A glutamate on a loop, offering both a charged side chain and backbone groups for hydrogen bonding, marked this site on a RES domain-containing protein from Verrucomicrobiota. A 90-residue minibinder was varied against it, each mutant being built from and compared with the best design so far, the parent sequence. All structures and binding effects described here were computed, and none was measured experimentally.

Target sequence: MISAWRIVQSHWAERAFDGEGARLYGGRWNPVGSPVVYLADTRALAALETLVHAEGSLRHVRYVRYEVSFAKQLVETADLSGVAEVMKGCMVSPRTQAVGTAWLARGSQPVLEVRSAIIPEEPNYLLNPRHPRFDRIKIGKAEPFAFDPRLK

Starting binder: MTAPVRLVRRFARFAARQGLEVTLDEEAQTVRVRSADGNVVELPVTQLAGKLHYNRQLYPPDFPDRDRRAFRASVRYLRRLLRAAARAAR

Modelled complex:
Amino acid sequence: MISAWRIVQSHWAERAFDGEGARLYGGRWNPVGSPVVYLADTRALAALETLVHAEGSLRHVRYVRYEVSFAKQLVETADLSGVAEVMKGCMVSPRTQAVGTAWLARGSQPVLEVRSAIIPEEPNYLLNPRHPRFDRIKIGKAEPFAFDPRLK
Amino acid sequence: MTAPVRLVRRFARFAARQGLEVTLDEEAQTVRVRSADGNVVELPVTQLAGKLHYNRQLYPPDFPDRDRRAFRASVRYLRRLLRAAARAAR
């Protein structure tokens, strides 16, 4: 069993796993048009990824955190050869998006293991919410989460 | 005009008042951003539109000055990209 973590704003909790933000605007690993949910390997990495995308004070933002659990057999490991440099950049690259496109087209597994652009030694996971076996993924209850006030 | 392009055009007017020239190429679906000190970055329209959307979603819909706050945060984001691009060019 693998555990991974997702942090979202509290008022977004009902939509935390439909992949709509990624479908509308794309993400590092998916083009516009594909619903995808992004997870981090640890609680600390999920928090760090949230902080990196923050461009100001977070004191009036309320968050929830989810533990997401799935069998290792539901995970496909991405081939990241050829994208090591571009995956770490501030700019979203079509080359990393193509990795997600290929995974979605294969449809073999509901989870893709990629790397964190922030801490490349650590994995991140992508979920395909439209995969036939998505119901095999255990989504925990929303738990209140707050950043330590010394951080923002 | 698409929703991402419309949002970016509104933001571009705000960014100009903050000293950032934001130029949209609708055919290429890219945005070019130039700072007053001459640094330049180019990014997909959807990347900027997604960040604008994310910054708005940090606040409830009725939060005071929600759009202005999201736009200011998005200017900080672009300045961060500009600094990263300047360092990479050295």
């Amino acid at each position: 069993m693998i555990s991974a973590w997702r942090i979202v704003q509290s008022h977004w909790a009902e939509r935390a796993f439909d992949g709509e933000g990624a479908r509308l605007y794309g993400g590092r690993w998916n083009p516009v048009g594909s619903p995808v949910v992004y997870l981090a390997d640890t609680r600390a990495l999920a928090a760090l990824e949230t902080l990196v995308h923050a461009e100001g004070s977070l004191r009036h933002v309320r968050y929830v955190r989810y533990e997401v659990s799935f069998a290792k057999q539901l995970v496909e490991t991405a081939d990241l050869s050829g994208v090591a440099e571009v995956m770490k950049g501030c700019m979203v690259s079509p080359r990393t998006q193509a990795v997600g496109t290929a995974w979605l087209a294969r449809g073999s597994q509901p989870v893709l293991e990629v790397r964190s652009a922030i801490i490349p030694e650590e994995p991140n996971y992508l979920l395909n919410p439209r995969h036939p076996r998505f119901d095999r993924i255990k989504i925990g209850k929303a738990e209140p989460f707050a950043f330590d006030p010394r951080l923002k | 005009m698409t929703a991402p392009v419309r949002l970016v055009r509104r933001f571009a007017r705000f960014a100009a008042r903050q000293g950032l020239e934001v130029t949209l190429d609708e055919e290429a679906q890219t945005v070019r951003v130039r700072s007053a000190d001459g640094n330049v970055v180019e990014l997909p329209v959807t990347q900027l539109a997604g960040k604008l959307h994310y910054n708005r979603q940090l606040y409830p819909p009725d939060f005071p000055d929600r759009d202005r706050r999201a736009f200011r945060a998005s200017v900080r984001y672009l300045r961060r990209l500009l600094r990263a691009a300047a360092r990479a060019a050295r």

In the starting model, target Glu55 formed salt bridges with binder Lys51, on the second helix, and Arg80, on the third. The second helix also reached target Gln9, Tyr25 and Val92.

The first mutant combined Gln47Asp and Gln57Met in the binder's second helix, Pro60Ala in the following loop and Ser74Ile in the third helix. Gln47 had hydrogen-bonded to the backbone of target Cys90 and Val92, and Gln57, through its own backbone, to target Gln9 and His11. Pro60 had grazed that histidine, and Ser74 had lacked a steady partner. Predicted binding improved, and this became the parent sequence. Asp47 kept the Val92 bond and lay against target Met91, while Met57 met target Trp12 through packing and a backbone hydrogen bond. Ala60 rested on target His11 and Ile74 on Glu55. Elsewhere, binder Ala3 and Leu7 reached target Tyr25, and binder Asn55 bonded to the backbone of target His53. Broader nonpolar packing may have helped, though no single substitution could be credited.

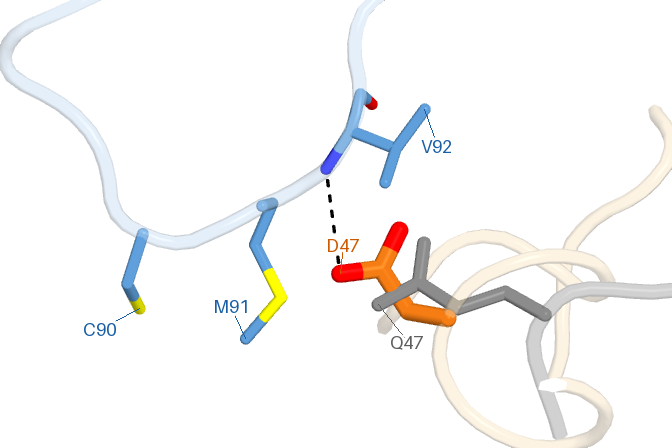
Gln47Asp beside target Cys90, Met91 and Val92, with the old side chain gray, the new one orange and target residues blue. These views use one predicted model apiece and draw its polar contacts as dashes; a bond that most other predictions lack is treated as absent in the text.

Asp47Met came next, with Pro61Ser in the binder loop. The aspartate had bonded to target Val92, and the proline had rested against target His11 and Trp12. A large predicted loss followed, with no reliable placement of the binder. Methionine lacks aspartate's strong hydrogen-bond acceptors, and serine lacks proline's rigid ring, so either contact could have suffered.

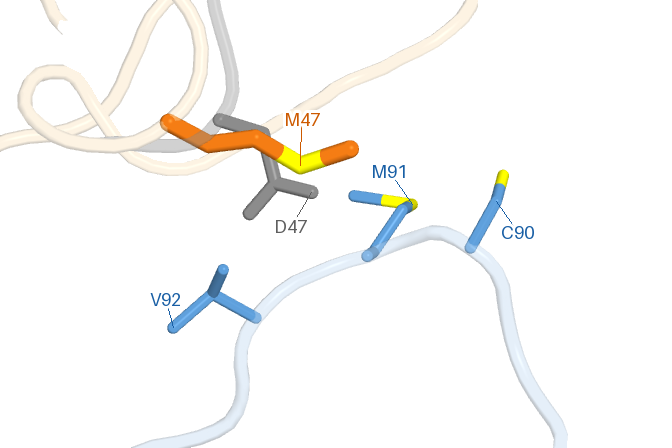
Asp47Met with target Cys90, Met91 and Val92.

Asp47Gln restored the original residue opposite target Val92, while Leu58Phe enlarged a second-helix side chain that had touched target Ala54. This mutant underperformed badly in silico. Gln47 regained its bond to target Cys90, and Phe58 reached target Gln9, Ala54, Leu58, Val61 and Tyr63. However, binder Ala3 and Leu7 left target Tyr25, and binder Ala60 left His11. Accommodating the ring may have shifted the binder, enriching one patch at the expense of others.

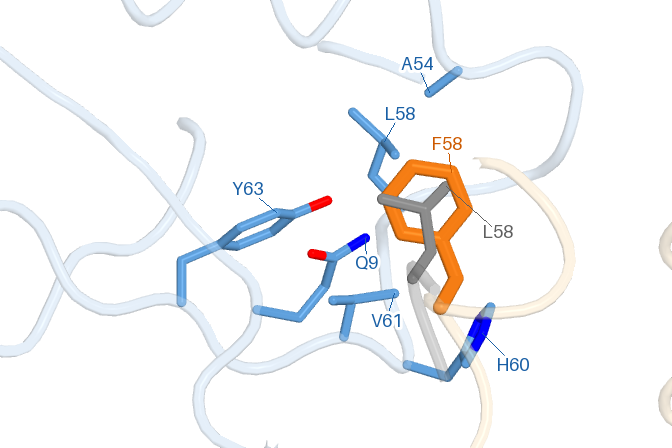
Leu58Phe among target Gln9, Ala54, Leu58, Val61 and Tyr63.

Another mutant carried Arg56Glu, Tyr59Phe, Ile74Gln and Arg80Ile. Binder Arg56 had brushed target Tyr25, the backbone of Tyr59 had bonded to target Trp12, and Ile74 and Arg80 had both engaged target Glu55. Predicted binding was sharply reduced, and the complex became uncertain. Removing a salt bridge while making the binder more negative plausibly disfavored association with the glutamate.

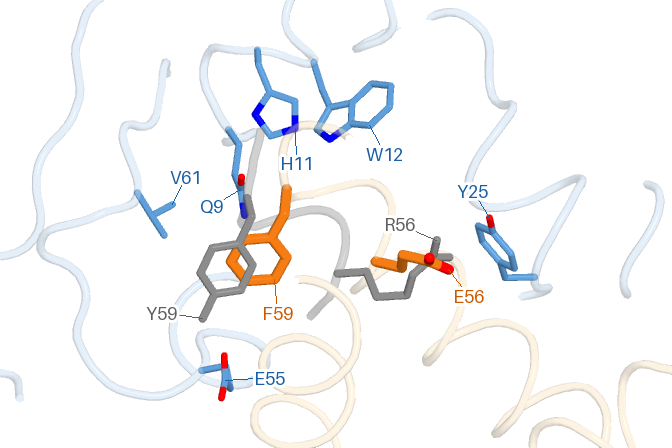
Tyr59Phe and Arg56Glu with target residues including Trp12, Tyr25 and Glu55.

Leu43Tyr altered a third-strand residue lying on target Met91, and Ala73Gly a third-helix residue touching target Glu55. The pair was predicted to weaken binding greatly. Tyr43 still met the methionine, whereas Gly73 scarcely reached the glutamate. These small contact changes did not explain so large a loss, although glycine may have destabilized the helix.

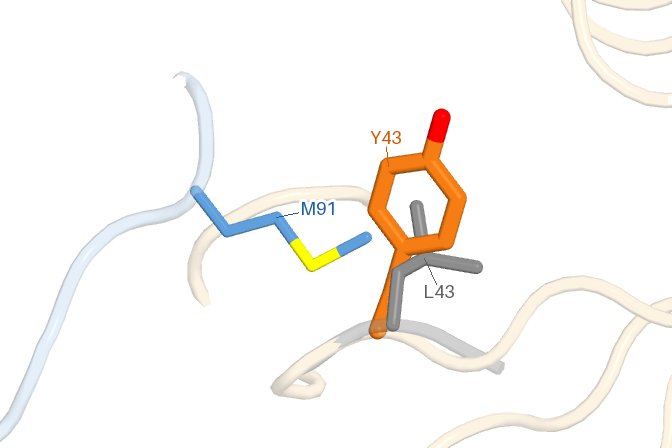
Leu43Tyr next to target Met91.

In the second helix, Tyr54Leu replaced a ring set against target Thr50, His53 and Ala54, and Met57Ile replaced a partner of target Trp12. The result was a steep predicted loss, without a dependable bound arrangement. Both new residues were hydrophobic, suggesting that shape mattered: leucine lacks a flat aromatic face, and isoleucine lacks methionine's flexible reach.

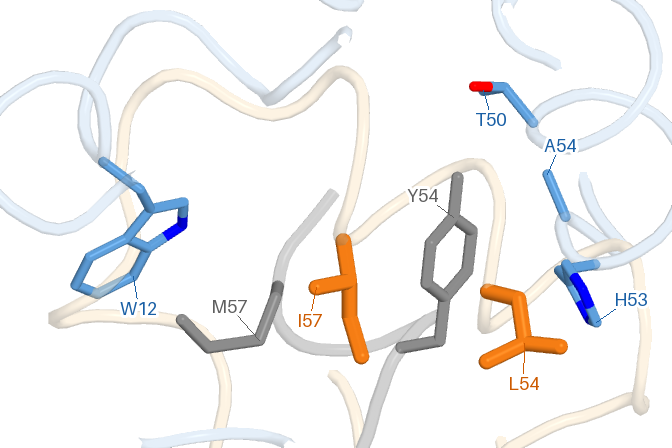
Tyr54Leu and Met57Ile, overlaid on the parent's pose, with target Trp12, Thr50, His53 and Ala54.

Lys51Ser and Ile74Pro both changed neighbors of target Glu55. Besides its salt bridge, the lysine had made a hydrogen bond to the backbone of target Val52. The mutant fell far below the parent sequence in silico, and its position was unresolved. Serine was probably too short to replace the lysine, and it carried no charge, while proline may have distorted the third helix.

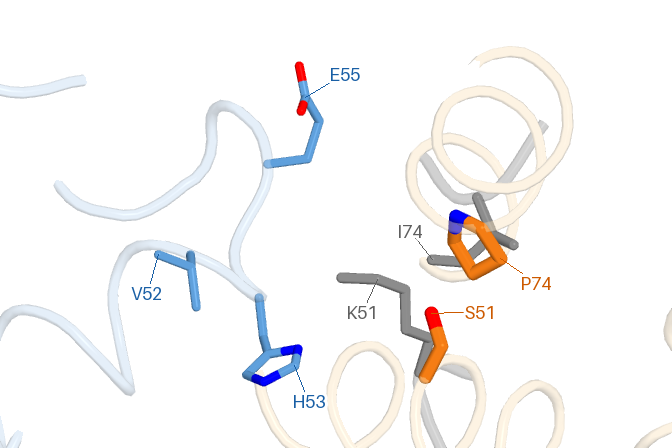
Lys51Ser and Ile74Pro near target Val52, His53 and Glu55.

The binder loop then received Ala60Leu and Pro61Thr. Both old residues had touched target His11, and the proline also Trp12. Predicted binding was reduced. Leu60 covered both target rings, but Thr61 made no lasting contact, and binder Met57 lost its backbone bond to Trp12. The proline may have held this segment in a shape that extra bulk could not reproduce.

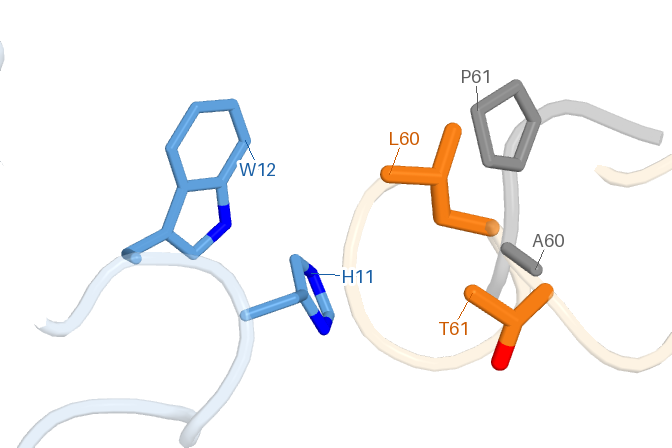
Ala60Leu and Pro61Thr beside target His11 and Trp12, with the parent superimposed on the mutant's pose.

Thr46Val, in the second helix, was paired with Ala89Arg near the binder's C terminus. The threonine had only skimmed target Tyr25 and Val92, and the alanine had made no steady contact. This mutant outperformed the parent sequence in silico and replaced it. Val46 settled against target Gly26 and Val92, and binder Leu58 gained contact with target Val61. Exchanging a hydroxyl for a methyl probably suited the nonpolar patch without adding much bulk. Arg89 found no partner, although an effect on charge or helix stability remained possible.

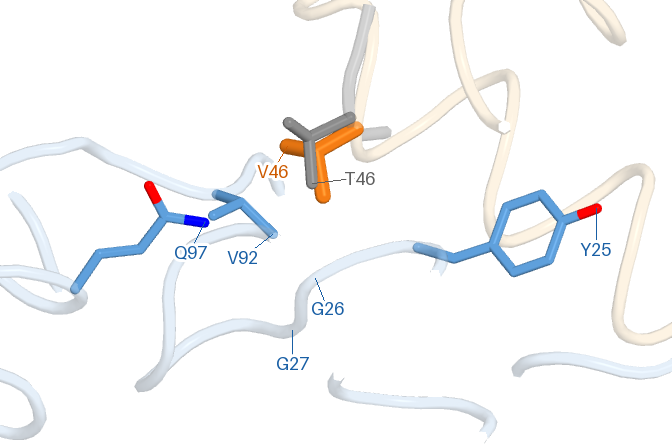
Thr46Val with target residues including Tyr25, Gly26 and Val92.

Pro4Tyr, Leu43Val, Tyr54Thr and Tyr59Gln were spread across the interface. Pro4, in the first helix, had lain on target Tyr25 and Val32, Leu43 on Met91, and Tyr54 on His53 and Ala54, while Tyr59 had grazed Trp12. Predicted binding dropped severely, leaving no trustworthy model of the complex. Shorter side chains at 43 and 54 and a bulkier one at 4 may have spoiled several fits at once.

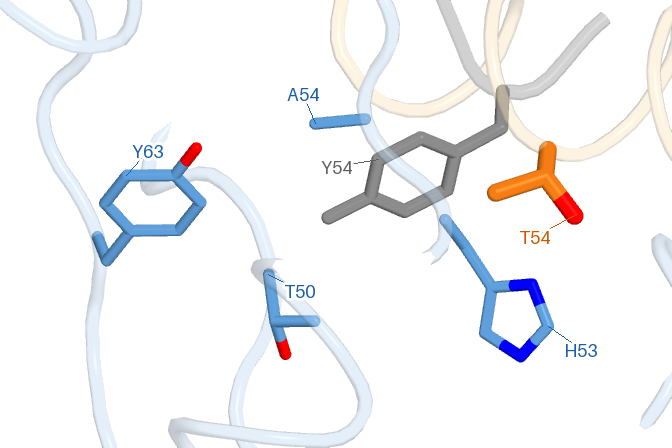
Tyr54Thr with target Thr50, His53, Ala54 and Tyr63.

Ala3Gly removed a methyl group that had touched target Tyr25, and Asn55Tyr replaced an amide bonded to the backbone of target His53 and Glu55. The predicted loss was large, and new contacts could not be assigned. A tyrosine ring was unlikely to reproduce the compact amide's hydrogen bonds, though glycine could also have loosened the first helix.

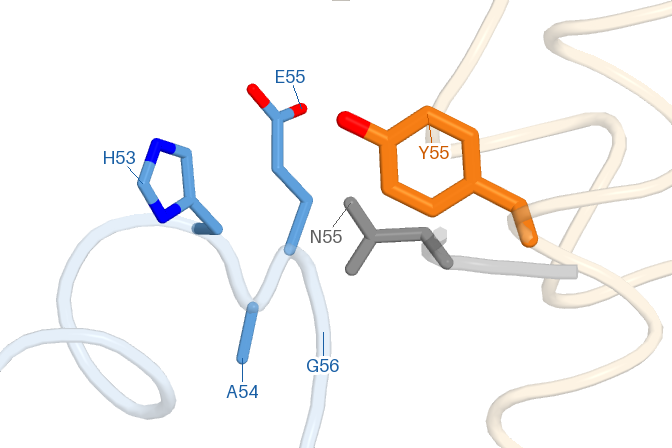
Asn55Tyr beside the target loop from His53 to Gly56.

Asn39Asp and Leu58Asp introduced two carboxylates. Asn39, on the third strand, had no regular partner, whereas binder Leu58 had leaned on target Leu58 and Val61. Together they brought a predicted gain and were carried into the parent sequence. Asp58 hydrogen-bonded to target Gln9 while still touching Val61. Binder Tyr54 also engaged Gln9, through packing and a backbone bond, and binder Pro4 reached target Leu24. Since Asp39 made no steady contact, polar pairing with the glutamine was the likelier explanation, though it was not tested alone.

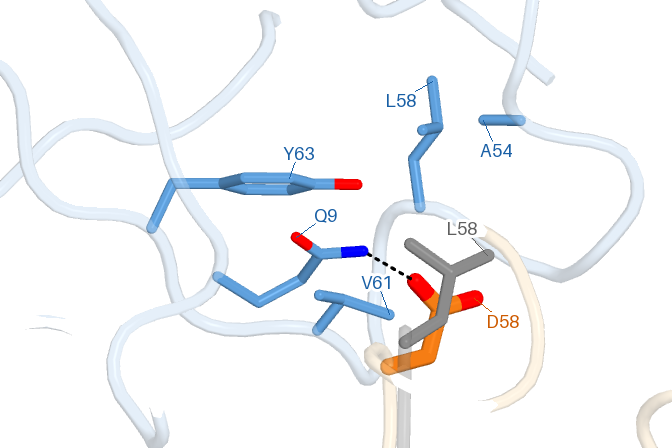
Leu58Asp among target Gln9, Ala54, Leu58, Val61 and Tyr63.

Asn55Arg was combined with Tyr59Asn. Binder Asn55 had still held the backbone of target His53 and Glu55, and Tyr59 had lightly touched target His11 and Trp12. The substitutions were predicted to weaken binding markedly, and no convincing complex emerged. Although arginine complements glutamate in charge, it may, like tyrosine, have been too large for a position so close to the target backbone.

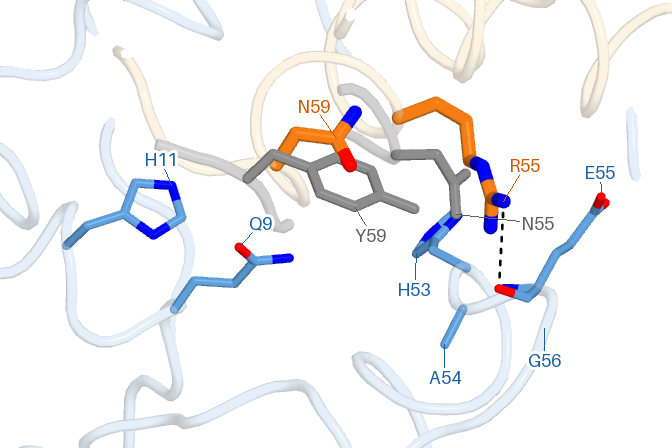
Asn55Arg and Tyr59Asn with target residues including His11, His53 and Glu55.

Pro61Phe changed the loop residue resting on target Trp12, and Tyr77Ile the third-helix ring lying against target Glu55. In silico, the mutant underperformed by a wide margin, with its orientation left in doubt. Lost loop rigidity or lost aromatic cover for the glutamate could have been responsible.

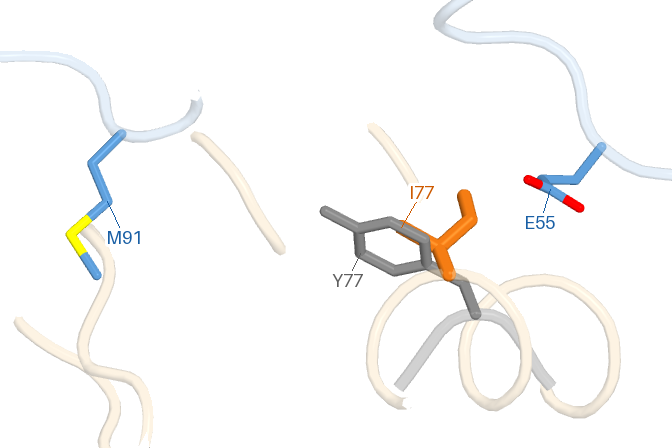
Tyr77Ile with target Glu55 and Met91.

Tyr54Asn, Arg56Val, Met57Gln and Asp58Leu remodeled the end of the second helix. Tyr54 and Asp58 had bonded to target Gln9, Arg56 had brushed Tyr25, and Met57 had engaged Trp12. Predicted binding was reduced. Gln57 kept the Trp12 contacts and added a backbone bond to Gln9, but Asn54 only skimmed target Gln9 and His53, and Val56 had no stable partner. Binder Leu58 touched target Leu58 and Val61 without the aspartate's hydrogen bond. Losing that bond and the tyrosine's packing probably outweighed the addition.

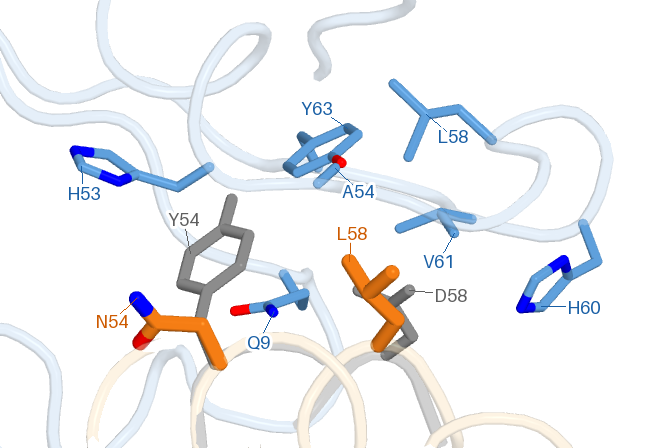
Asp58Leu and Tyr54Asn with target residues including Gln9, His53, Leu58 and Val61.

The best design overall therefore carried Asn39Asp, Thr46Val, Gln47Asp, Gln57Met, Leu58Asp, Pro60Ala, Ser74Ile and Ala89Arg. It far outperformed the starting binder in silico, and its interface was modeled with confidence.

Final binder: MTAPVRLVRRFARFAARQGLEVTLDEEAQTVRVRSADGDVVELPVVDLAGKLHYNRMDYAPDFPDRDRRAFRAIVRYLRRLLRAAARARR

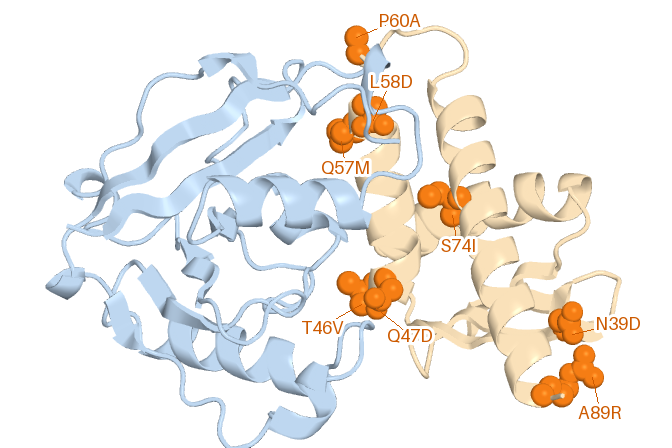
The final complex, with the target pale blue, the binder pale orange and side chains that differ from the start as orange spheres.

The predictions favored a binder that surrounded target Glu55 with positive charges at 51 and 80 and packing from Ala73, Ile74 and Tyr77, while a compact amide at 55 bonded to the target backbone. At target Gln9 they favored an aromatic residue at binder position 54 and a small hydrogen-bond acceptor at 58. Binder Met57, Ala60 and Pro61 suited target His11 and Trp12, and binder Leu43, Val46 and Asp47 suited Met91 and Val92, while nonpolar first-helix residues covered target Tyr25. Because substitutions always came in groups, each preference remained an inference. The predictions disfavored mutants with bulky residues at 55, phenylalanine at 58, new glycines or prolines in helices, or replacements for Tyr54, Pro61 or either salt-bridge partner.